# Mutations at the interface of a nanobody designed against a fumarate hydratase family subunit

## The starting design and its site

The starting design was a 120-residue nanobody (VHH), modelled against strands, loops and helices of its target, fumarate hydratase class I, aerobic L(+)-tartrate dehydratase beta subunit (possibly one domain of it). All structures and binding effects here are a computer model's plausible estimates; none was measured.

Target sequence: MQKRITTPLTNECIEDLKAGDSVLLTGYIYTARDAAHKRLVELIEKGEELPFDINGQIIYYVGPTPAKEGMPIGSAGPTTSYRMDPYTPTLLEKGLKGMIGKGKRSLEVVESMKKNRAVYFAAIGGAAALTAKCVKESELVAYEDLGAEAIRKLYVEDLPLIVVIDAEGNNYYEIGQQEYKNSIK

Starting nanobody, numbered sequentially rather than by an antibody scheme: QVQLQESGGGLVQAGGSLRLSCAASGSTFSIVAYGWYRQAPGKEREQVAGIFRNGITYYADSVKGRFTISRDNDTVYLQMNSLKPEDTAVYYCAALDLESLEDSGEYGYWGQGTQVTVSS

Structure prediction before any mutation:
Amino acid sequence: MQKRITTPLTNECIEDLKAGDSVLLTGYIYTARDAAHKRLVELIEKGEELPFDINGQIIYYVGPTPAKEGMPIGSAGPTTSYRMDPYTPTLLEKGLKGMIGKGKRSLEVVESMKKNRAVYFAAIGGAAALTAKCVKESELVAYEDLGAEAIRKLYVEDLPLIVVIDAEGNNYYEIGQQEYKNSIK
Amino acid sequence: QVQLQESGGGLVQAGGSLRLSCAASGSTFSIVAYGWYRQAPGKEREQVAGIFRNGITYYADSVKGRFTISRDNDTVYLQMNSLKPEDTAVYYCAALDLESLEDSGEYGYWGQGTQVTVSS
Repeated sequence: MQKRITTPLTNECIEDLKAGDSVLLTGYIYTARDAAHKRLVELIEKGEELPFDINGQIIYYVGPTPAKEGMPIGSAGPTTSYRMDPYTPTLLEKGLKGMIGKGKRSLEVVESMKKNRAVYFAAIGGAAALTAKCVKESELVAYEDLGAEAIRKLYVEDLPLIVVIDAEGNNYYEIGQQEYKNSIK
Repeated sequence: QVQLQESGGGLVQAGGSLRLSCAASGSTFSIVAYGWYRQAPGKEREQVAGIFRNGITYYADSVKGRFTISRDNDTVYLQMNSLKPEDTAVYYCAALDLESLEDSGEYGYWGQGTQVTVSS
């Protein structure tokens, strides 16, 4: 089965995604790093509306550089996802369904992902120009004062991702390392 | 430790075809994706195609429909059809292992490159 996905992520799509799966994403996603996450959580704690509809959405943990003329964004690469862990369960409870980043997630985040049925992805190429070339549109949404770390809405086409943690809590970084160890004789 | 060796480059007339090969050796079990990149003089290196371990492929817009990436065990191929002068570049094979995926997402292993020249 070819794994092409779009946003907002549906429950059917999420339940079909398994740790280690490769997918191509076409659709809208949002950028936010730790400062933006803190502000989103503060709004939620005050009972105030978020600056975008978070239901079924994916947050990409990046602060892209300013776009060159004729480009939607400049270079984009993720920060270490662990920095967002303190805020992540709150956002998952509000309907966030996907996250794109690098590195590990805390046990608390994984448990929240299982409860709320969410998926964590890694992007191929990191900060590479391929990620920027997959981005076709960019719109400032919130927190312009954060500059590169403002929340932006991106339209991406065929963004290559690997499912790192699925909605059952299976972790590809752990499974893959186990398979490698088992292959050594 | 993974080593990548490209071959198959050369001079070809516009409209022609070439097939590039990349032989991977070493600890290849941990490789989650391979890619072909190119760099023309005075330009930034760009990915033209990639292939995941599960066989899913992806392409840059500029080569869709003309280039095909494939893999047979530890050999990765790039079939380049309907070549244009703007395809002239050094082509590099790259590999992404599980550790690099977690750490940065960036390709960690690179070949030395093979020259492709498309004459008009």

In CDR3, Leu101 lay against target Ala122, Ile162, Tyr172 and Tyr173. Binder Glu102 and Gly105 formed backbone hydrogen bonds to the target's loops, the former with Gly103 and the latter with Gly125 and Gly126. CDR2 residues Phe52, Ile56 and Tyr58 covered the strands around target Ser22, Leu24 and Pro160, while Phe29 of CDR1 rested beside target Tyr180. Framework residues added salt bridges.

Each trial mutated the best binder so far, called the parent sequence, and was compared with it.

## CDR3 and the target's loops

Trial 1, Ser27Val/Phe52Gln/Leu101Trp, made predicted binding much weaker. Binder Ser27 had only grazed the target, but Phe52 and Leu101 had both packed around target Ile162. A polar glutamine or a bulky tryptophan could disrupt that hydrophobic packing, although the variant could not be placed reliably and the mutations' effects could not be separated.

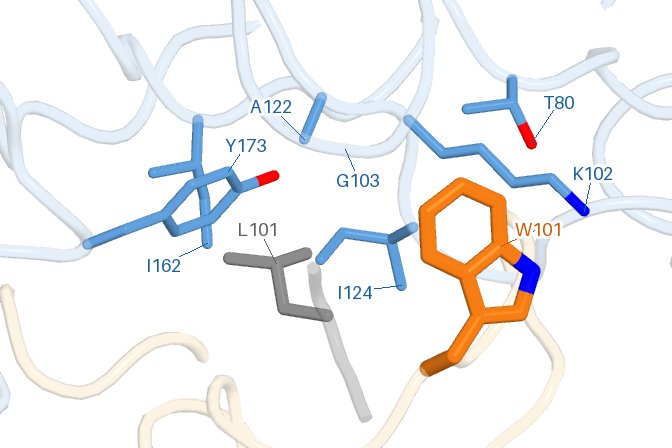
Leu101Trp, overlaid on the earlier pose near target Ala122, Ile162 and Tyr173, with the old side chain gray, the new one orange and target residues blue. Here and below, any dashes link polar atoms that lie close in one sampled model; some don't hold up in repeat predictions, and the text doesn't count them.

Gly105Lys, in trial 2, also lowered predicted affinity sharply. The backbone bonds to target Gly125 and Gly126 disappeared, the lysine found no lasting partner, and binder Tyr107 lost contact with target Ile124. Having no side chain probably allowed glycine to bring the two backbones close together.

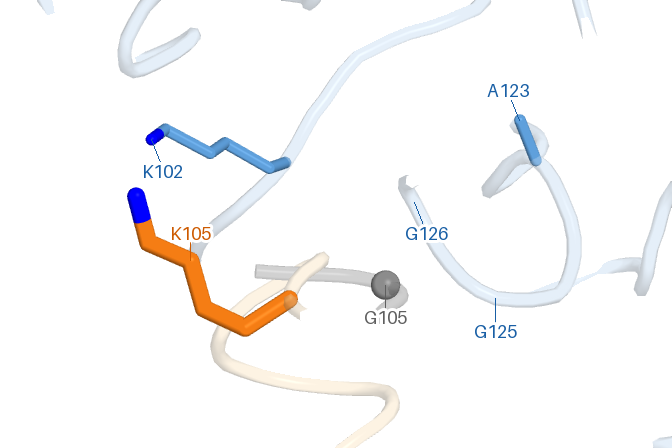
Gly105Lys beside target Lys102, Gly125 and Gly126.

With Phe29Leu/Gly105Leu in trial 3, predicted binding was again far weaker. Leu105 touched target Lys102 and kept the bond to Gly126 but not to Gly125, while Leu29 retained only target Ser183. Elsewhere, binder Val32, Glu44 and Leu101 lost contacts. This fitted a need for glycine at position 105, though Phe29Leu may have contributed.

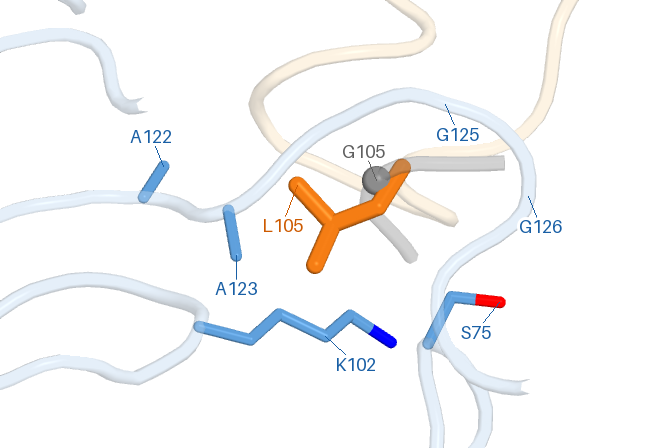
Gly105Leu with target Lys102, Ala122, Gly125 and Gly126.

Trial 4 introduced Asp103Glu, which raised predicted affinity and was carried forward. Both acidic residues merely brushed target Lys102. The one new feature, binder Asp61 approaching the like-charged target Glu157, would ordinarily be unfavorable, so the contacts did not explain the gain.

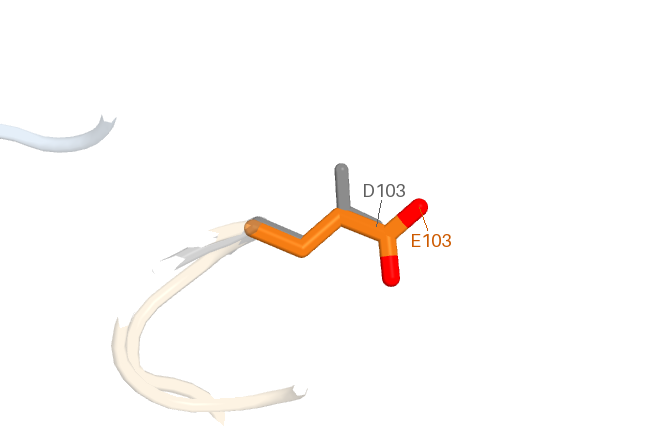
Asp103Glu, with no target residue near enough to be drawn.

Leu96Gln/Ser104Gly weakened predicted binding in trial 5. Binder position 96 exchanged packing against target Ile124 for a hydrogen bond to the Gly125 backbone, while position 104 remained marginal. Binder Leu98 and Leu101 gained packing, but Gly105 lost its bond to target Gly125, and Glu102 its salt bridge to target Lys104. The new contacts apparently did not repay these losses.

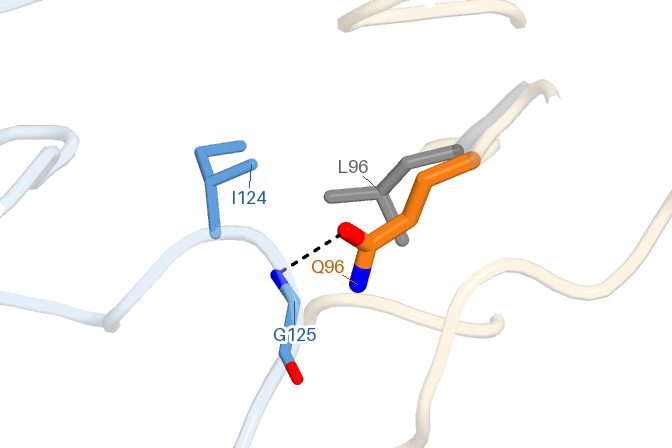
Leu96Gln next to target Ile124 and Gly125.

In trial 6, Phe29Tyr/Glu102Asp gave much lower predicted affinity. Tyr29 hydrogen-bonded to target Glu179 and packed against it and Tyr180. Asp102 kept the backbone bond to target Gly103 but lost both packing and the salt bridge with Lys104. Aspartate, one methylene shorter than glutamate, may have lacked the reach, although it was not tested alone.

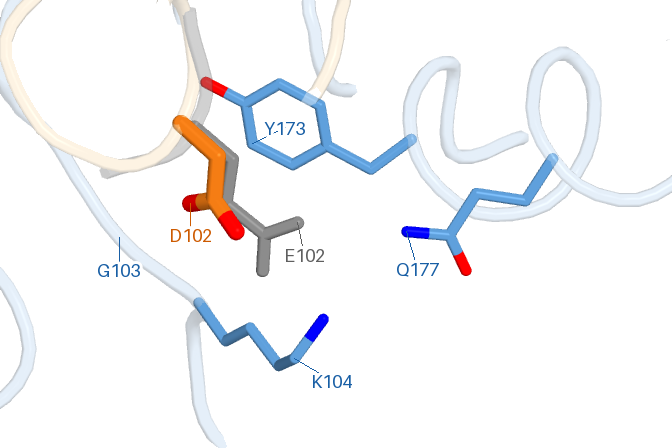
Glu102Asp among target Gly103, Lys104, Tyr173 and Gln177.

## The hydrophobic surface of the strands

Predicted binding became much weaker with Tyr58Met/Ser104Tyr in trial 7. The Tyr58 ring had spanned target Leu24 and Pro160, whereas methionine reached only Pro160, and binder Phe52 lost target Ile162. Tyr104 scarcely met the target, so its bulk seemed to offer nothing in return.

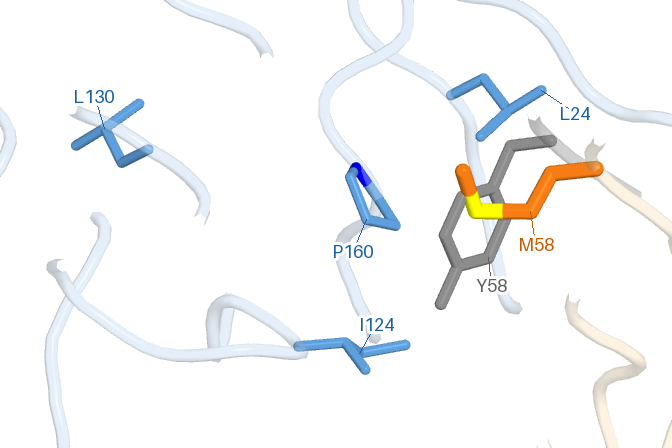
Tyr58Met facing target Leu24, Ile124, Leu130 and Pro160.

Trial 8 tested Leu101Phe alone, and predicted affinity fell steeply. Leucine had fitted among target Ala122, Ile162 and Tyr173; with phenylalanine, no dependable binding arrangement emerged. Because both residues are hydrophobic, the likely problem was the ring's size and shape.

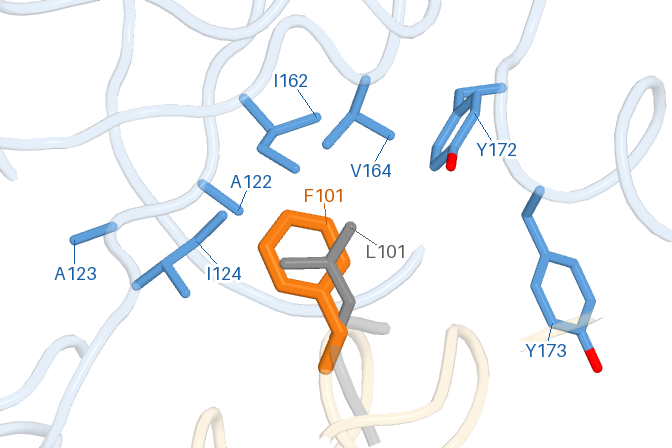
Leu101Phe amid target Ala122, Ile162, Tyr172 and Tyr173.

Tyr58Leu, the only mutation in trial 9, lowered predicted affinity. Like methionine, leucine kept target Pro160 but missed Leu24, and binder Phe52 again lost target Ile162. The salt bridge from binder Lys64 to target Asp158 also disappeared. This patch appeared to suit a broad ring better than an aliphatic chain.

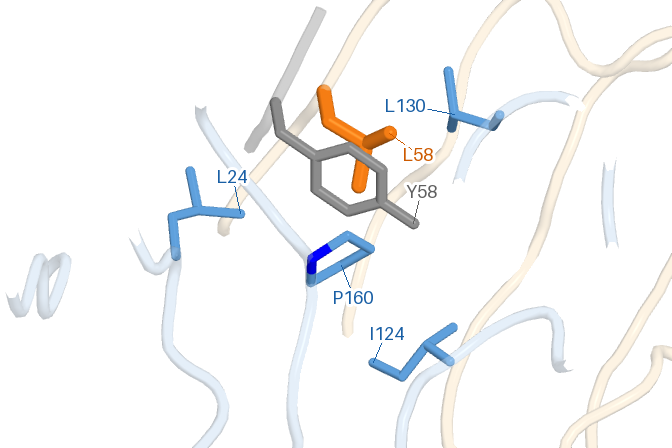
Tyr58Leu with target Leu24, Ile124, Leu130 and Pro160.

## The target's C-terminal helix and nearby strands

In trial 10, Phe29Leu/Ser30Gly left predicted binding weaker. In the parent sequence, Phe29 had rested on target Ser183 and Ser30 on target Tyr180. Their smaller replacements made only glancing contact, suggesting that CDR1 needed some bulk to reach the helix.

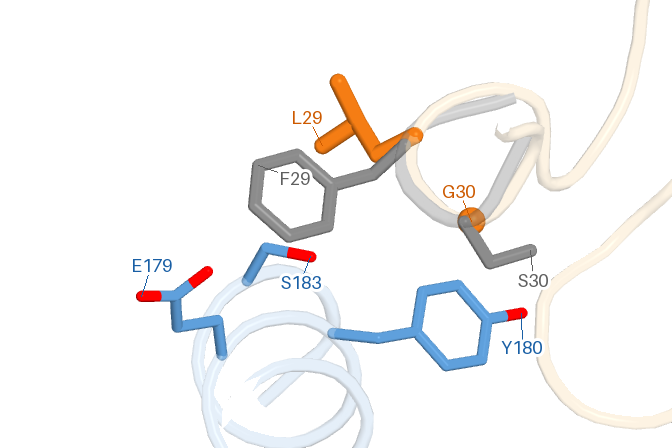
Phe29Leu/Ser30Gly alongside target Glu179, Tyr180 and Ser183.

Leu101Tyr/Glu102Gln greatly reduced predicted affinity in trial 11. Tyr101 touched target Gly103 and Tyr173 but no longer Ala122 or Ile162, and the neutral Gln102 lost both the salt bridge and the backbone bond. The nanobody shifted, removing contacts made by its Phe29 and Val32. The larger ring, the lost charge or both could have been responsible.

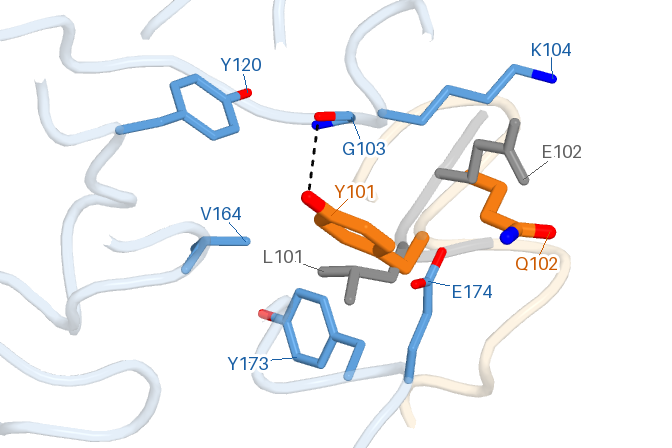
Leu101Tyr/Glu102Gln near target Gly103, Lys104 and Tyr173, with the old binder overlaid on the new pose.

Trial 12 combined Phe29Glu/Ser30Leu/Ile56Leu; predicted binding was stronger, and this variant became the parent sequence. Leu56 kept target Ser22 and Leu24 and added Gln2 and Val23, perhaps because leucine branches farther from the backbone than isoleucine. Leu30 offered target Tyr180 a larger hydrophobic partner, while Glu29 had no persistent contact. Binder Leu98 also gained target Tyr173, and binder Asp61 no longer sat near target Glu157. No single mutation could be credited.

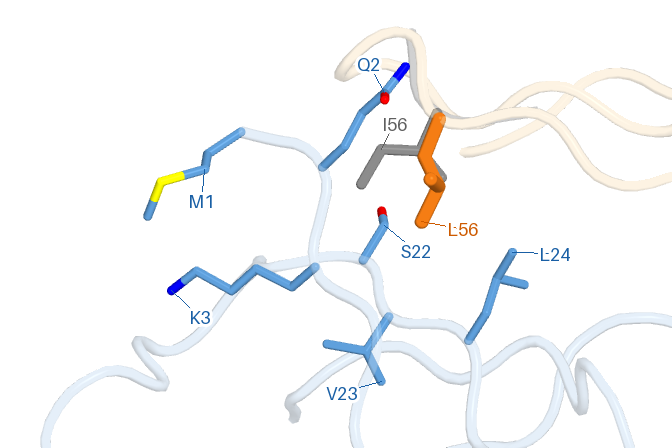
Ile56Leu beside target Gln2, Ser22, Val23 and Leu24.

With Leu98Phe/Leu101Tyr in trial 13, predicted affinity was far lower. Leu98 had lain along target Tyr172, Tyr173 and Gly176, next to the site occupied by Leu101, and the variant could not be positioned with confidence. The result matched the other aromatic substitutions at position 101, leaving the effect of Phe98 unknown.

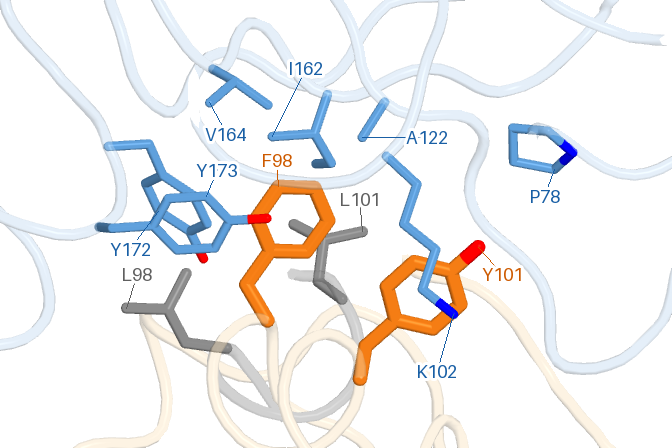
Leu98Phe/Leu101Tyr with target Ala122, Ile162, Tyr172 and Tyr173.

## CDR2 and CDR3 around target Ile124

Asn54Asp/Tyr58Phe strengthened predicted binding in trial 14, and both mutations were kept. Asp54 preserved a hydrogen bond to the target Met1 backbone and added bonds to the backbone and side chain of Ser22. Phe58 retained target Leu24 and Pro160 and also reached Ile124 and Leu130. Removing the hydroxyl may have let the ring settle into this nonpolar patch, but either mutation could explain the gain.

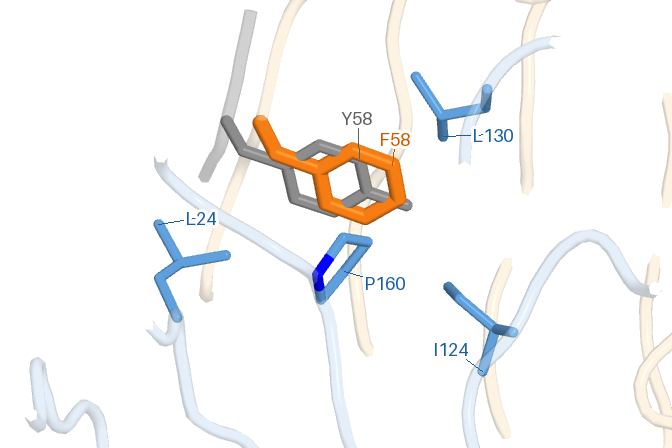
Tyr58Phe among target Leu24, Ile124, Leu130 and Pro160.

Trial 15, Ser104Arg/Tyr107Leu, gave weaker predicted binding. Arg104 only skimmed target Lys102, Leu107 touched target Gly125 as tyrosine had, and binder Asp54 lost its bond to the target Ser22 backbone. Repulsion between arginine and lysine was possible, but the contacts gave no clear cause.

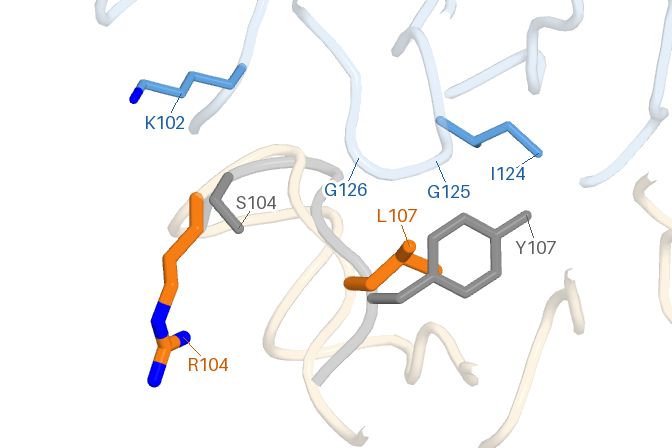
Ser104Arg/Tyr107Leu near target Lys102, Ile124, Gly125 and Gly126.

## The interface as a whole

The best design came from trial 14 and carried Phe29Glu/Ser30Leu/Asn54Asp/Ile56Leu/Tyr58Phe/Asp103Glu. Its predicted affinity was much higher than that of the starting design, and its interface was modelled with confidence, with both Glu29 and Leu30 resting on target Tyr180.

Final sequence: QVQLQESGGGLVQAGGSLRLSCAASGSTELIVAYGWYRQAPGKEREQVAGIFRDGLTFYADSVKGRFTISRDNDTVYLQMNSLKPEDTAVYYCAALDLESLEESGEYGYWGQGTQVTVSS

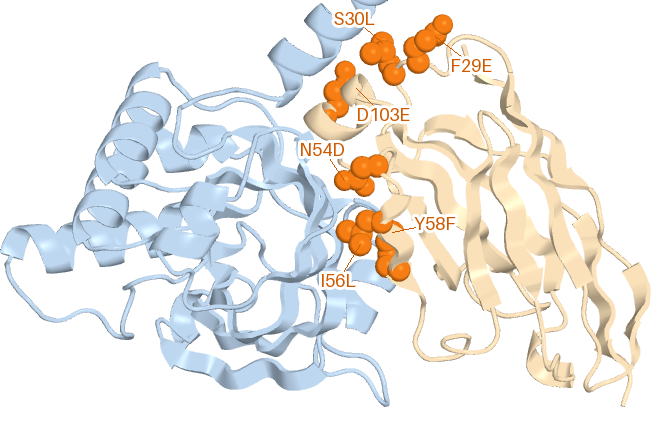
The final complex, with the target pale blue, the binder pale orange and side chains that differ from the start as orange spheres.

The predictions favored preserving the close fit of CDR3: leucine at 101 against target Ala122, Ile162 and Tyr173, and glycine at 105 for backbone pairing with target Gly125 and Gly126. Combined mutations also pointed, less firmly, to glutamate at 102 to reach target Lys104 and a hydrophobic residue at 96 against target Ile124. Glutamate was preferred to aspartate at 103 for no evident reason.

In CDR2, the predictions favored an aromatic ring at 58 spanning target Leu24 and Pro160. Phenylalanine there, a hydrogen-bonding aspartate at 54, and leucines at 56 and at CDR1 position 30 all belonged to favorable combinations. The changes to avoid were aromatic residues at 101, bulky side chains at 105, aliphatic replacements at 58 and, probably, shortening or neutralizing the acid at 102.